Client: The target is a bacterial nucleotidyltransferase: METQISEQIETLVNKLKEKFNVRQVFIFGSQAYGKPDGESDIDLCVITDLKNKRKIDIIRDIRRELIDLISSPIDILVYTEKEFNERADLRSTLEYKILLDGTKVYG

The starting nanobody is: QLQLVESGGGLVQAGGSMRLSCAASGSFDTIETGWHRQAPGKQRELVAAIVLSSLQYDDSVKGRFTISRDNTKNTVYLQMNSLKVEDTAVYYCARKVIRGNRLYHYWGQGTQVTVSS

This is the structural model for those sequences.
């Protein structure tokens, strides 16, 4: 029997905290904004210090941790705190919608 | 398939208390359950939530509102104390669940809370 996805997400969050020094983690979907019972794909938004690493390398490393934990594909976005906050101040951005409608699972 | 039903709203004097309830019909893998509110002419805002195993509160309600759940009744509660006129709004319970590869948002019908001075 498969482990519930909420348990898989909690395990992922703990690994992100331990191995990737993350500041915040959100779960969100490509939005059905304005719909009462919207449904969407699942995306992961990670806010972290890059520490001279490229985002693509961090994303790759996170995906490696995901392979054994979550059976569903998840898109991964990575931001620095400054970059995310600057974008989220603009009401028309995805980052604004992540703050408004996303689920903050860590931070 | 998941239905959420709020109850407990109504009229209360400022300084008073009220408890909202949200019963769910169905059991799903839930990542967030909580309460939002929408005052006339304003955007809907998060009030309180249980996210996985942690609690989150809007700053305007910290120390006054408490979210809790009873898993045996599949019900989430919002205890509201020291109510202010500014708390007047329609309160909605909401639940975010993951099934397969999709995120689903479920909303209740809303319950009116009116705080009179």
């Amino acid at each position: 029997m498969e482990t519930q996805i909420s348990e898989q997400i909690e395990t992922l969050v703990n690994k992100l905290k331990e191995k990737f020094n993350v500041r915040q983690v959100f779960i969100f979907g490509s939005q059905a904004y304005g719909k009462p019972d919207g449904e969407s794909d699942i995306d992961l938004c990670v806010i972290t210090d890059l520490k001279n690493k490229r985002k693509i390398d961090i994303i790759r490393d996170i995906r490696r941790e995901l392979i054994d934990l979550i059976s569903s594909p998840i898109d991964i976005l990575v931001y620095t705190e400054k970059e995310f906050n600057e974008r989220a101040d603009l009401r028309s951005t995805l980052e604004y919608k992540i703050l408004l409608d996303g689920t903050k699972v860590y931070g | 398939q998941l239905q959420l039903v709020e109850s407990g709203g109504g009229l209360v004097q400022a300084g008073g208390s009220m408890r909202l309830s949200c019963a769910a019909s169905g059991s799903f893998d839930t990542i967030e359950t909580g309460w939002h509110r929408q005052a006339p002419g304003k955007q809907r805002e998060l009030v309180a939530a249980i996210v996985l195993s942690s609690l989150q509160y809007d700053d305007s309600v910290k120390g006054r509102f408490t979210i809790s759940r009873d898993n045996t009744k599949n019900t989430v509660y919002l205890q509201m104390n020291s109510l202010k006129v500014e708390d007047t709004a329609v309160y909605y319970c909401a639940r975010k669940v993951i099934r397969g590869n999709r995120l689903y948002h479920y909303w209740g019908q809303g319950t009116q809370v009116t705080v009179s001075s």

Consultant: All structures and mutation effects here are inferred from computed predictions, not measured.

Client: Numbering each chain sequentially, what does I31L do? The binder's Ile31, in CDR1, rests against target Ser6 and Thr103.

Consultant: The modelled interface improves, and I31L is kept. Leu31 retains target Thr103 and trades Ser6 for Ile27, probably a better partner for a hydrophobic side chain.

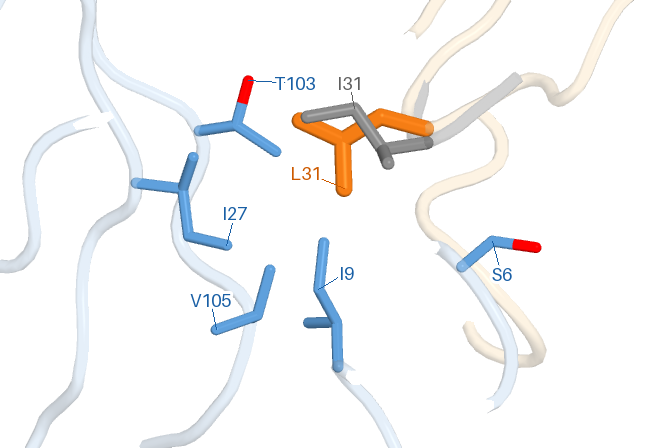
I31L beside target Ser6, Ile27 and Thr103, with the old side chain gray, the new one orange and target residues blue. The close-ups each come from a single predicted structure, whose polar contacts are dashed; only those that persist from model to model count as bonds in the text.

Client: What about L52F+K96V+I98L+Y104A? In CDR2, Leu52 touches target Ser6, Glu10 and Val105. In CDR3, Lys96 hydrogen-bonds to target Thr103 and the Asp101 backbone, Ile98 meets target Ile5 and Ile42, and Tyr104 bonds to target Glu39.

Consultant: Predicted affinity falls sharply, and no reliable binding arrangement emerges. Valine cannot make lysine's hydrogen bonds, though any of these mutations could contribute.

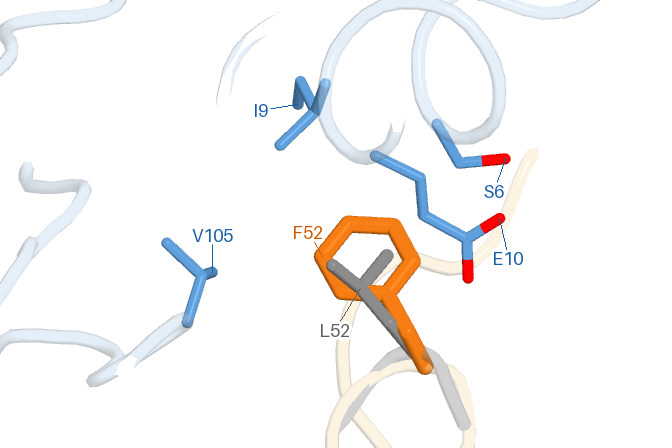
L52F overlaid on the earlier pose, near target Ser6, Glu10 and Val105.

Client: And L31F+K96Q+L103S? Besides changing Leu31 and Lys96 at target Thr103, it replaces binder Leu103, which touches target Phe28 and pairs backbones with Ser40.

Consultant: It scores far below the best design so far, with its placement uncertain. Phenylalanine may crowd the target's strands, and glutamine lacks lysine's charge and reach.

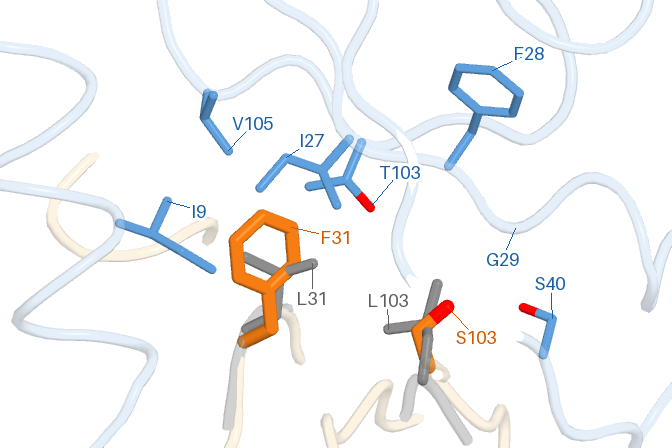
L103S and L31F overlaid on the earlier pose, near target Ile27, Phe28, Ser40 and Thr103.

Client: How does D29N+Q56Y+K96H+I98M fare? Binder Asp29 hydrogen-bonds to target Ser6 and the Ile5 and Ser6 backbone, and Gln56 to the target's Lys104 backbone. Lys96 and Ile98 sit as before.

Consultant: The predicted effect is strongly negative, leaving no trustworthy pose. Aspartate's negative charge plausibly suits the start of the target helix better than asparagine does, but that change is not isolated.

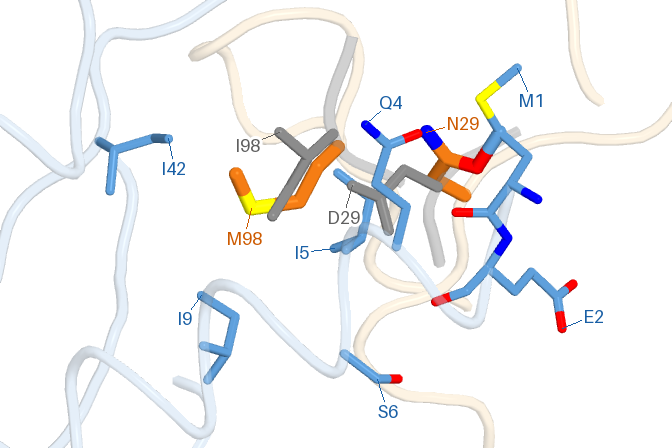
D29N and I98M with target Gln4, Ile5, Ser6 and Ile42.

Client: Next is L31I+E32Q+N101G+Y104R. Binder Leu31 and Glu32 contact target Thr103, Asn101 lies against target Ser72, and Tyr104 bonds to target Glu39.

Consultant: This candidate is predicted to boost binding, so all four mutations carry forward. Ile31 touches target Ser6, Ile27 and Thr103, while Gln32 preserves a hydrogen bond to Thr103. The Gly101 backbone bonds to target Ser72, and Arg104 to the target's Asp37 backbone. A more positive binder may suit this acidic site, though no single mutation can take credit.

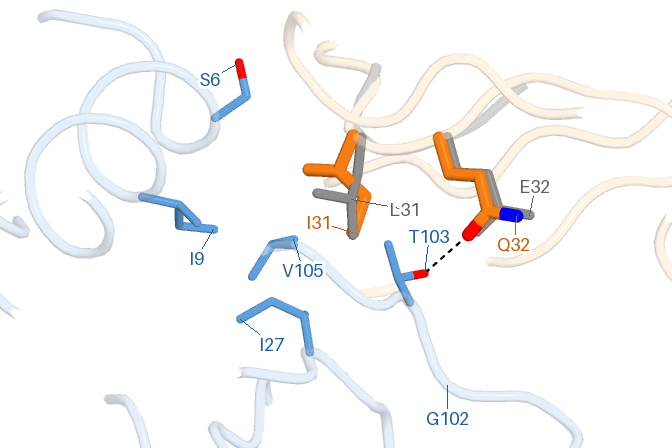
L31I and E32Q with target Ser6, Ile27 and Thr103.

Client: What happens with D29G+V51N+Q56T? Asp29 holds the target helix's start, Val51 lies on target Thr103 and Val105, and Gln56 bonds to target Lys104.

Consultant: The modelled interface deteriorates badly. Gly29 and Asn51 only graze the target, and Thr56 makes no lasting contact. The binder shifts and Gln32 loses its bond to target Thr103, suggesting that the replaced residues help hold it in position.

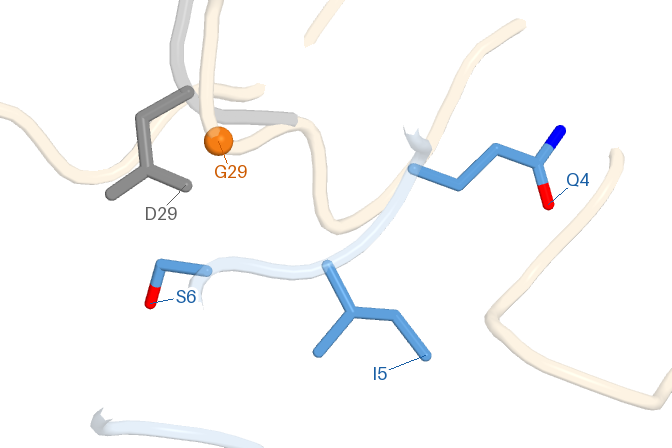
D29G with target Gln4, Ile5 and Ser6.

Client: And I31L+R99I+R104Y? Ile31 touches target Ser6, Ile27 and Thr103, Arg99 has no consistent partner, and Arg104 contacts target Asp37 and Glu39.

Consultant: Predicted affinity rises, making this the best design so far. Leu31 keeps target Ile27 and Thr103, Tyr104 bonds to target Glu39 again, and Ile99 has no stable contact. Binder Ile98 gains target Ser6, while Gly101 loses its Ser72 bond. Leucine helped alone earlier, so it may contribute again.

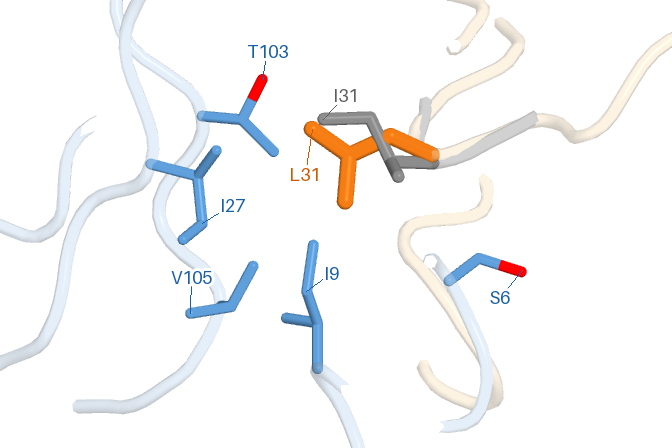
I31L with target Ser6, Ile27 and Thr103.

Client: What of D29S+T33M+K96W? Asp29 bonds to target Ile5 and Ser6, and Lys96 to target Asp101 and Thr103. Binder Thr33 has no regular contact.

Consultant: It is predicted to diminish binding greatly, and the binder cannot be placed reliably. Disturbing both hydrogen-bonding sites is a plausible cause.

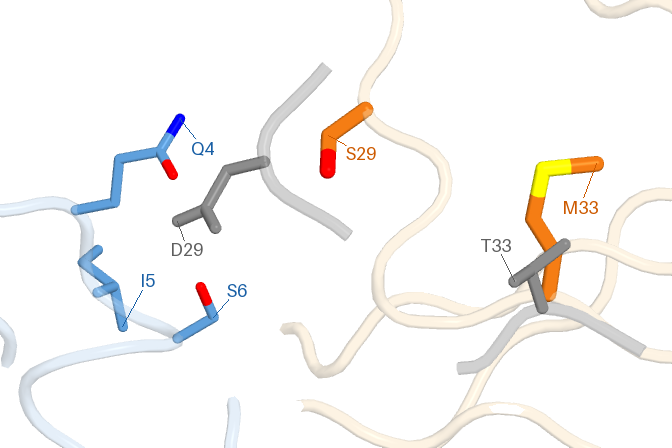
D29S and T33M overlaid on the earlier pose, near target Gln4, Ile5 and Ser6.

Client: How about L52M+S53F+K96L? Leu52 touches target Ser6, Glu10 and Val105, Ser53 hydrogen-bonds to Glu10, and Lys96 bonds as before.

Consultant: Predicted affinity falls steeply. Met52 meets target Ile9 and Val105, Phe53 leans on target Glu10, and Leu96 just brushes target Thr103. The lost hydrogen bonds probably matter, since these nonpolar side chains cannot replace them.

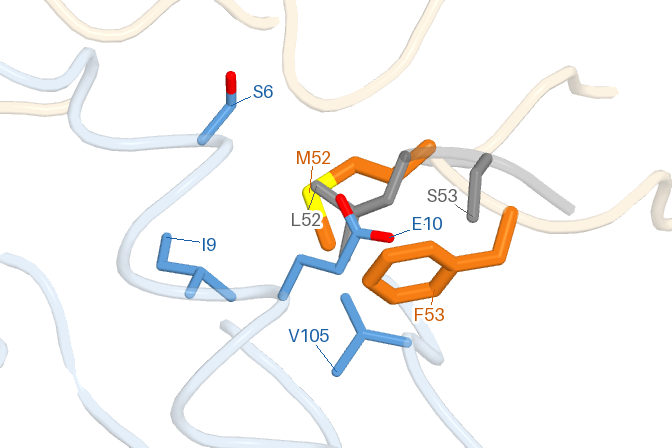
L52M and S53F with target Ile9, Glu10 and Val105.

Client: And L31W+L52W+K96H+R102Y? The first three positions contact the target strand bearing Thr103 and Val105. Binder Arg102 forms salt bridges with target Glu39 and Asp41.

Consultant: This scores far below the best design so far and has no dependable pose. Two tryptophans may be too bulky where the target's helix and strand meet.

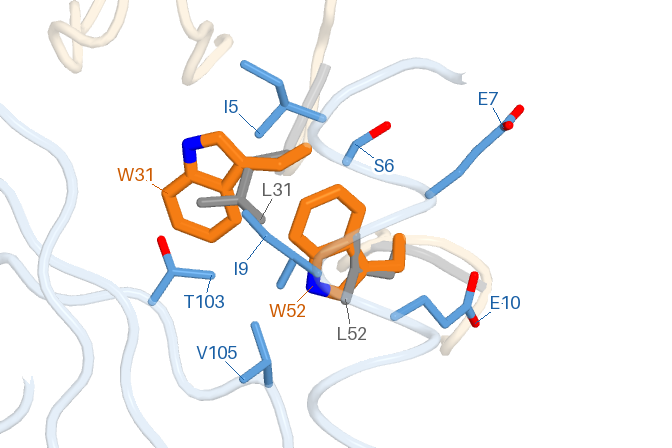
L52W and L31W overlaid on the earlier pose, near target Ser6, Glu10, Thr103 and Val105.

Client: What does L52I do alone, given leucine's contacts with target Ser6, Glu10 and Val105?

Consultant: The modelled interface deteriorates severely. Ile52 touches target Ile9 and Glu10 but loses Ser6 and Val105, and binder Asp29 and Ile98 stop packing against Ser6. Isoleucine branches closer to the backbone, so shape appears to matter here beyond hydrophobicity.

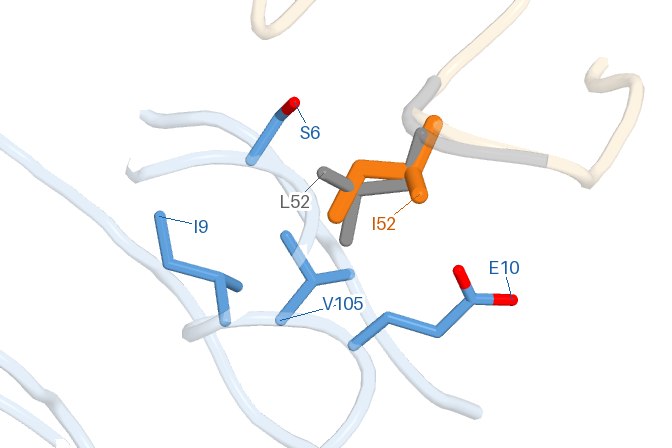
L52I with target Ser6, Ile9, Glu10 and Val105.

Client: And R102N, replacing the arginine that pairs with target Glu39 and Asp41?

Consultant: Predicted affinity is about unchanged, and arginine stays. Asn102 only skims target Asp41 and Ile42. The salt bridges apparently add little, perhaps because water competes for these loop charges.

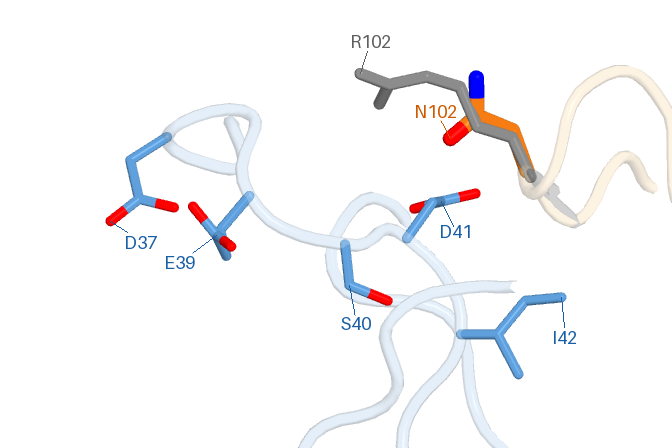
R102N with target Glu39, Asp41 and Ile42.

Client: Consider L31F+Q32D+I98V+L103G. Leu31 and Gln32 meet target Thr103, Ile98 touches target Ile5, Ser6 and Ile42, and Leu103 pairs backbones with target Ser40.

Consultant: The predicted effect is very negative, with no convincing placement. Shorter side chains at 32 and 98 may not reach their partners, and glycine may loosen CDR3, but the causes cannot be separated.

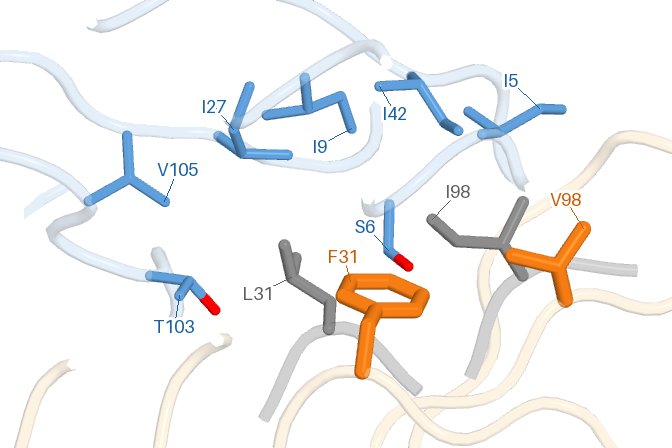
L31F and I98V overlaid on the earlier pose, near target Ile5, Ile27, Ile42 and Thr103.

Client: What about T30L+L52N+Q56Y+R102Y? Thr30 brushes target Ser6, Leu52 spans target Ser6, Glu10 and Val105, Gln56 bonds to target Lys104, and Arg102 meets the target's acidic loop.

Consultant: It is predicted to diminish binding markedly, and its pose is unresolved. A polar residue at 52 is a reasonable suspect, since even isoleucine fares poorly there.

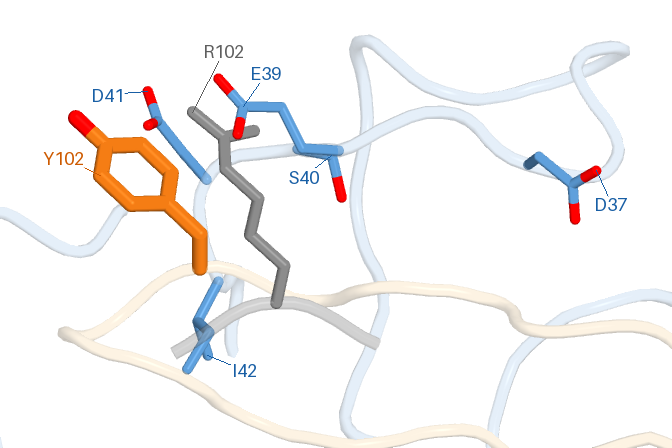
R102Y with target Glu39, Ser40 and Asp41.

Client: And D29G+T30A+V51T+S53T? Asp29 and Thr30 sit by target Ser6, Val51 covers target Thr103 and Val105, and Ser53 bonds to target Glu10.

Consultant: Predicted affinity falls a long way, and the new contacts are too uncertain to read. Glycine cannot supply aspartate's side-chain bonds, which may be part of the reason.

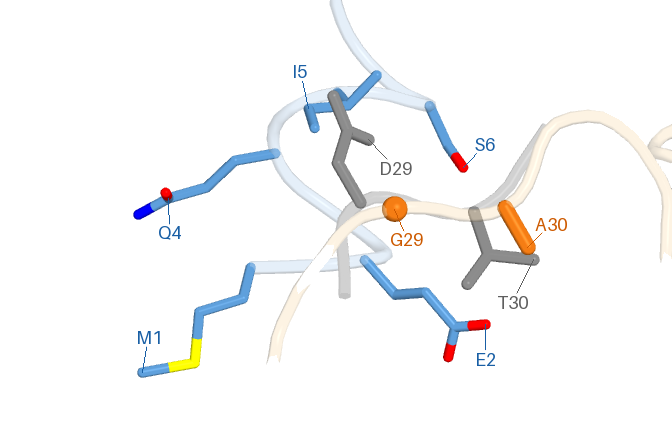
D29G and T30A with target Gln4, Ile5 and Ser6.

Client: How does R102L compare? It puts a hydrophobic residue where arginine meets target Glu39, Ser40 and Asp41.

Consultant: It scores about level with the best design so far and is not adopted. Leu102 rests against target Ser40 and Asp41, again suggesting that the charge is dispensable.

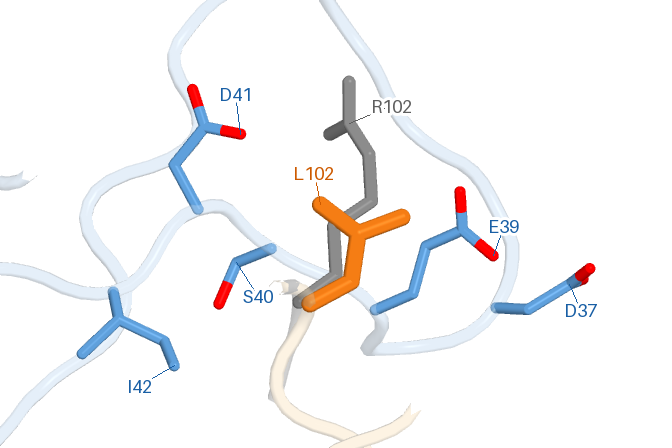
R102L with target Glu39, Ser40 and Asp41.

Client: What about D29N+Q56E+K96L+R102H? The old residues bond, respectively, to the target's helix start, Lys104 backbone, Asp101 and Thr103, and acidic loop.

Consultant: The modelled interface deteriorates greatly, with no settled pose. Because binder position 102 tolerates other replacements, the first three mutations are likelier causes.

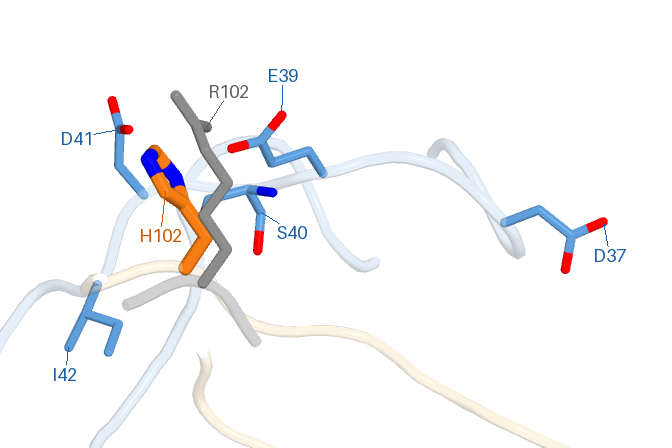
R102H with target Glu39, Ser40 and Asp41.

Client: And F28G+Q32E+T33Q+G101H? Binder Phe28 and Thr33 lack persistent contacts, Gln32 bonds to target Thr103, and Gly101 lightly touches target Ile5, Asp41, Ile42 and Ser72.

Consultant: The predicted effect is negative. Glu32 keeps the Thr103 bond and His101 lies against target Ile5 and Ser72, while Ile98 loses target Ser6. These contacts do not clearly explain the decline; losing Phe28 might unsettle CDR1.

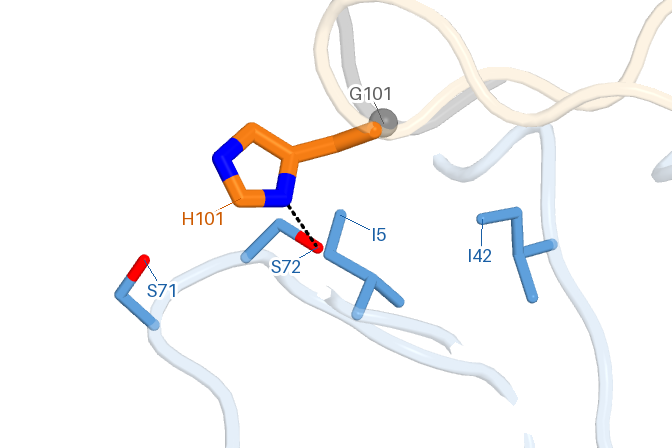
G101H with target Ile5, Ile42 and Ser72.

Client: Which design is best overall?

Consultant: The candidate produced by I31L+R99I+R104Y. It scores far above the start, from which it differs by I31L+E32Q+R99I+N101G, and its interface is confidently predicted.

Its sequence is: QLQLVESGGGLVQAGGSMRLSCAASGSFDTLQTGWHRQAPGKQRELVAAIVLSSLQYDDSVKGRFTISRDNTKNTVYLQMNSLKVEDTAVYYCARKVIIGGRLYHYWGQGTQVTVSS

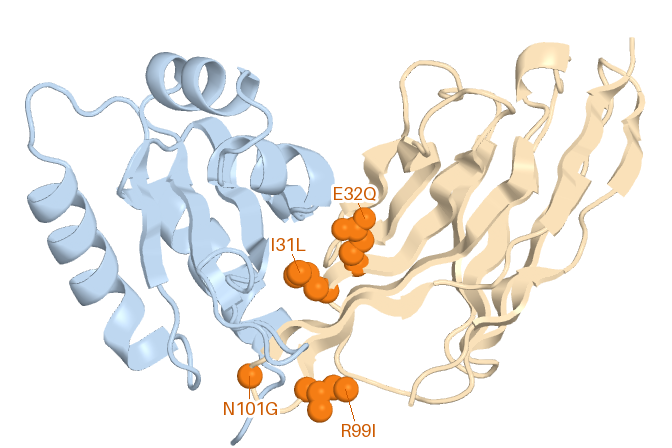
The final complex, with the target pale blue, the binder pale orange and side chains that differ from the start as orange spheres.

Client: So what does this target want from a binder?

Consultant: The predictions most directly favor two leucines: Leu31 against target Ile27 and Thr103, and Leu52 spanning the target helix and Val105. Each outperforms isoleucine in a single-mutation comparison.

They also favor hydrogen-bonding side chains around these: Asp29 at the target helix's start, Ser53 at target Glu10, and Gln32, Gln56 and Lys96 along the target stretch from Asp101 to Lys104. Binder Val51 and Ile98 add compact hydrophobic packing, while the Leu103 backbone and Tyr104 engage the target's acidic loop. Support for these is less direct, because they change only in combinations.

Binder position 102 accepts asparagine or leucine, so its salt bridges look optional. The predictions argue against aromatic bulk at 31 or 52 and against replacing Asp29 or Lys96, since every candidate doing so shows a large loss in predicted binding.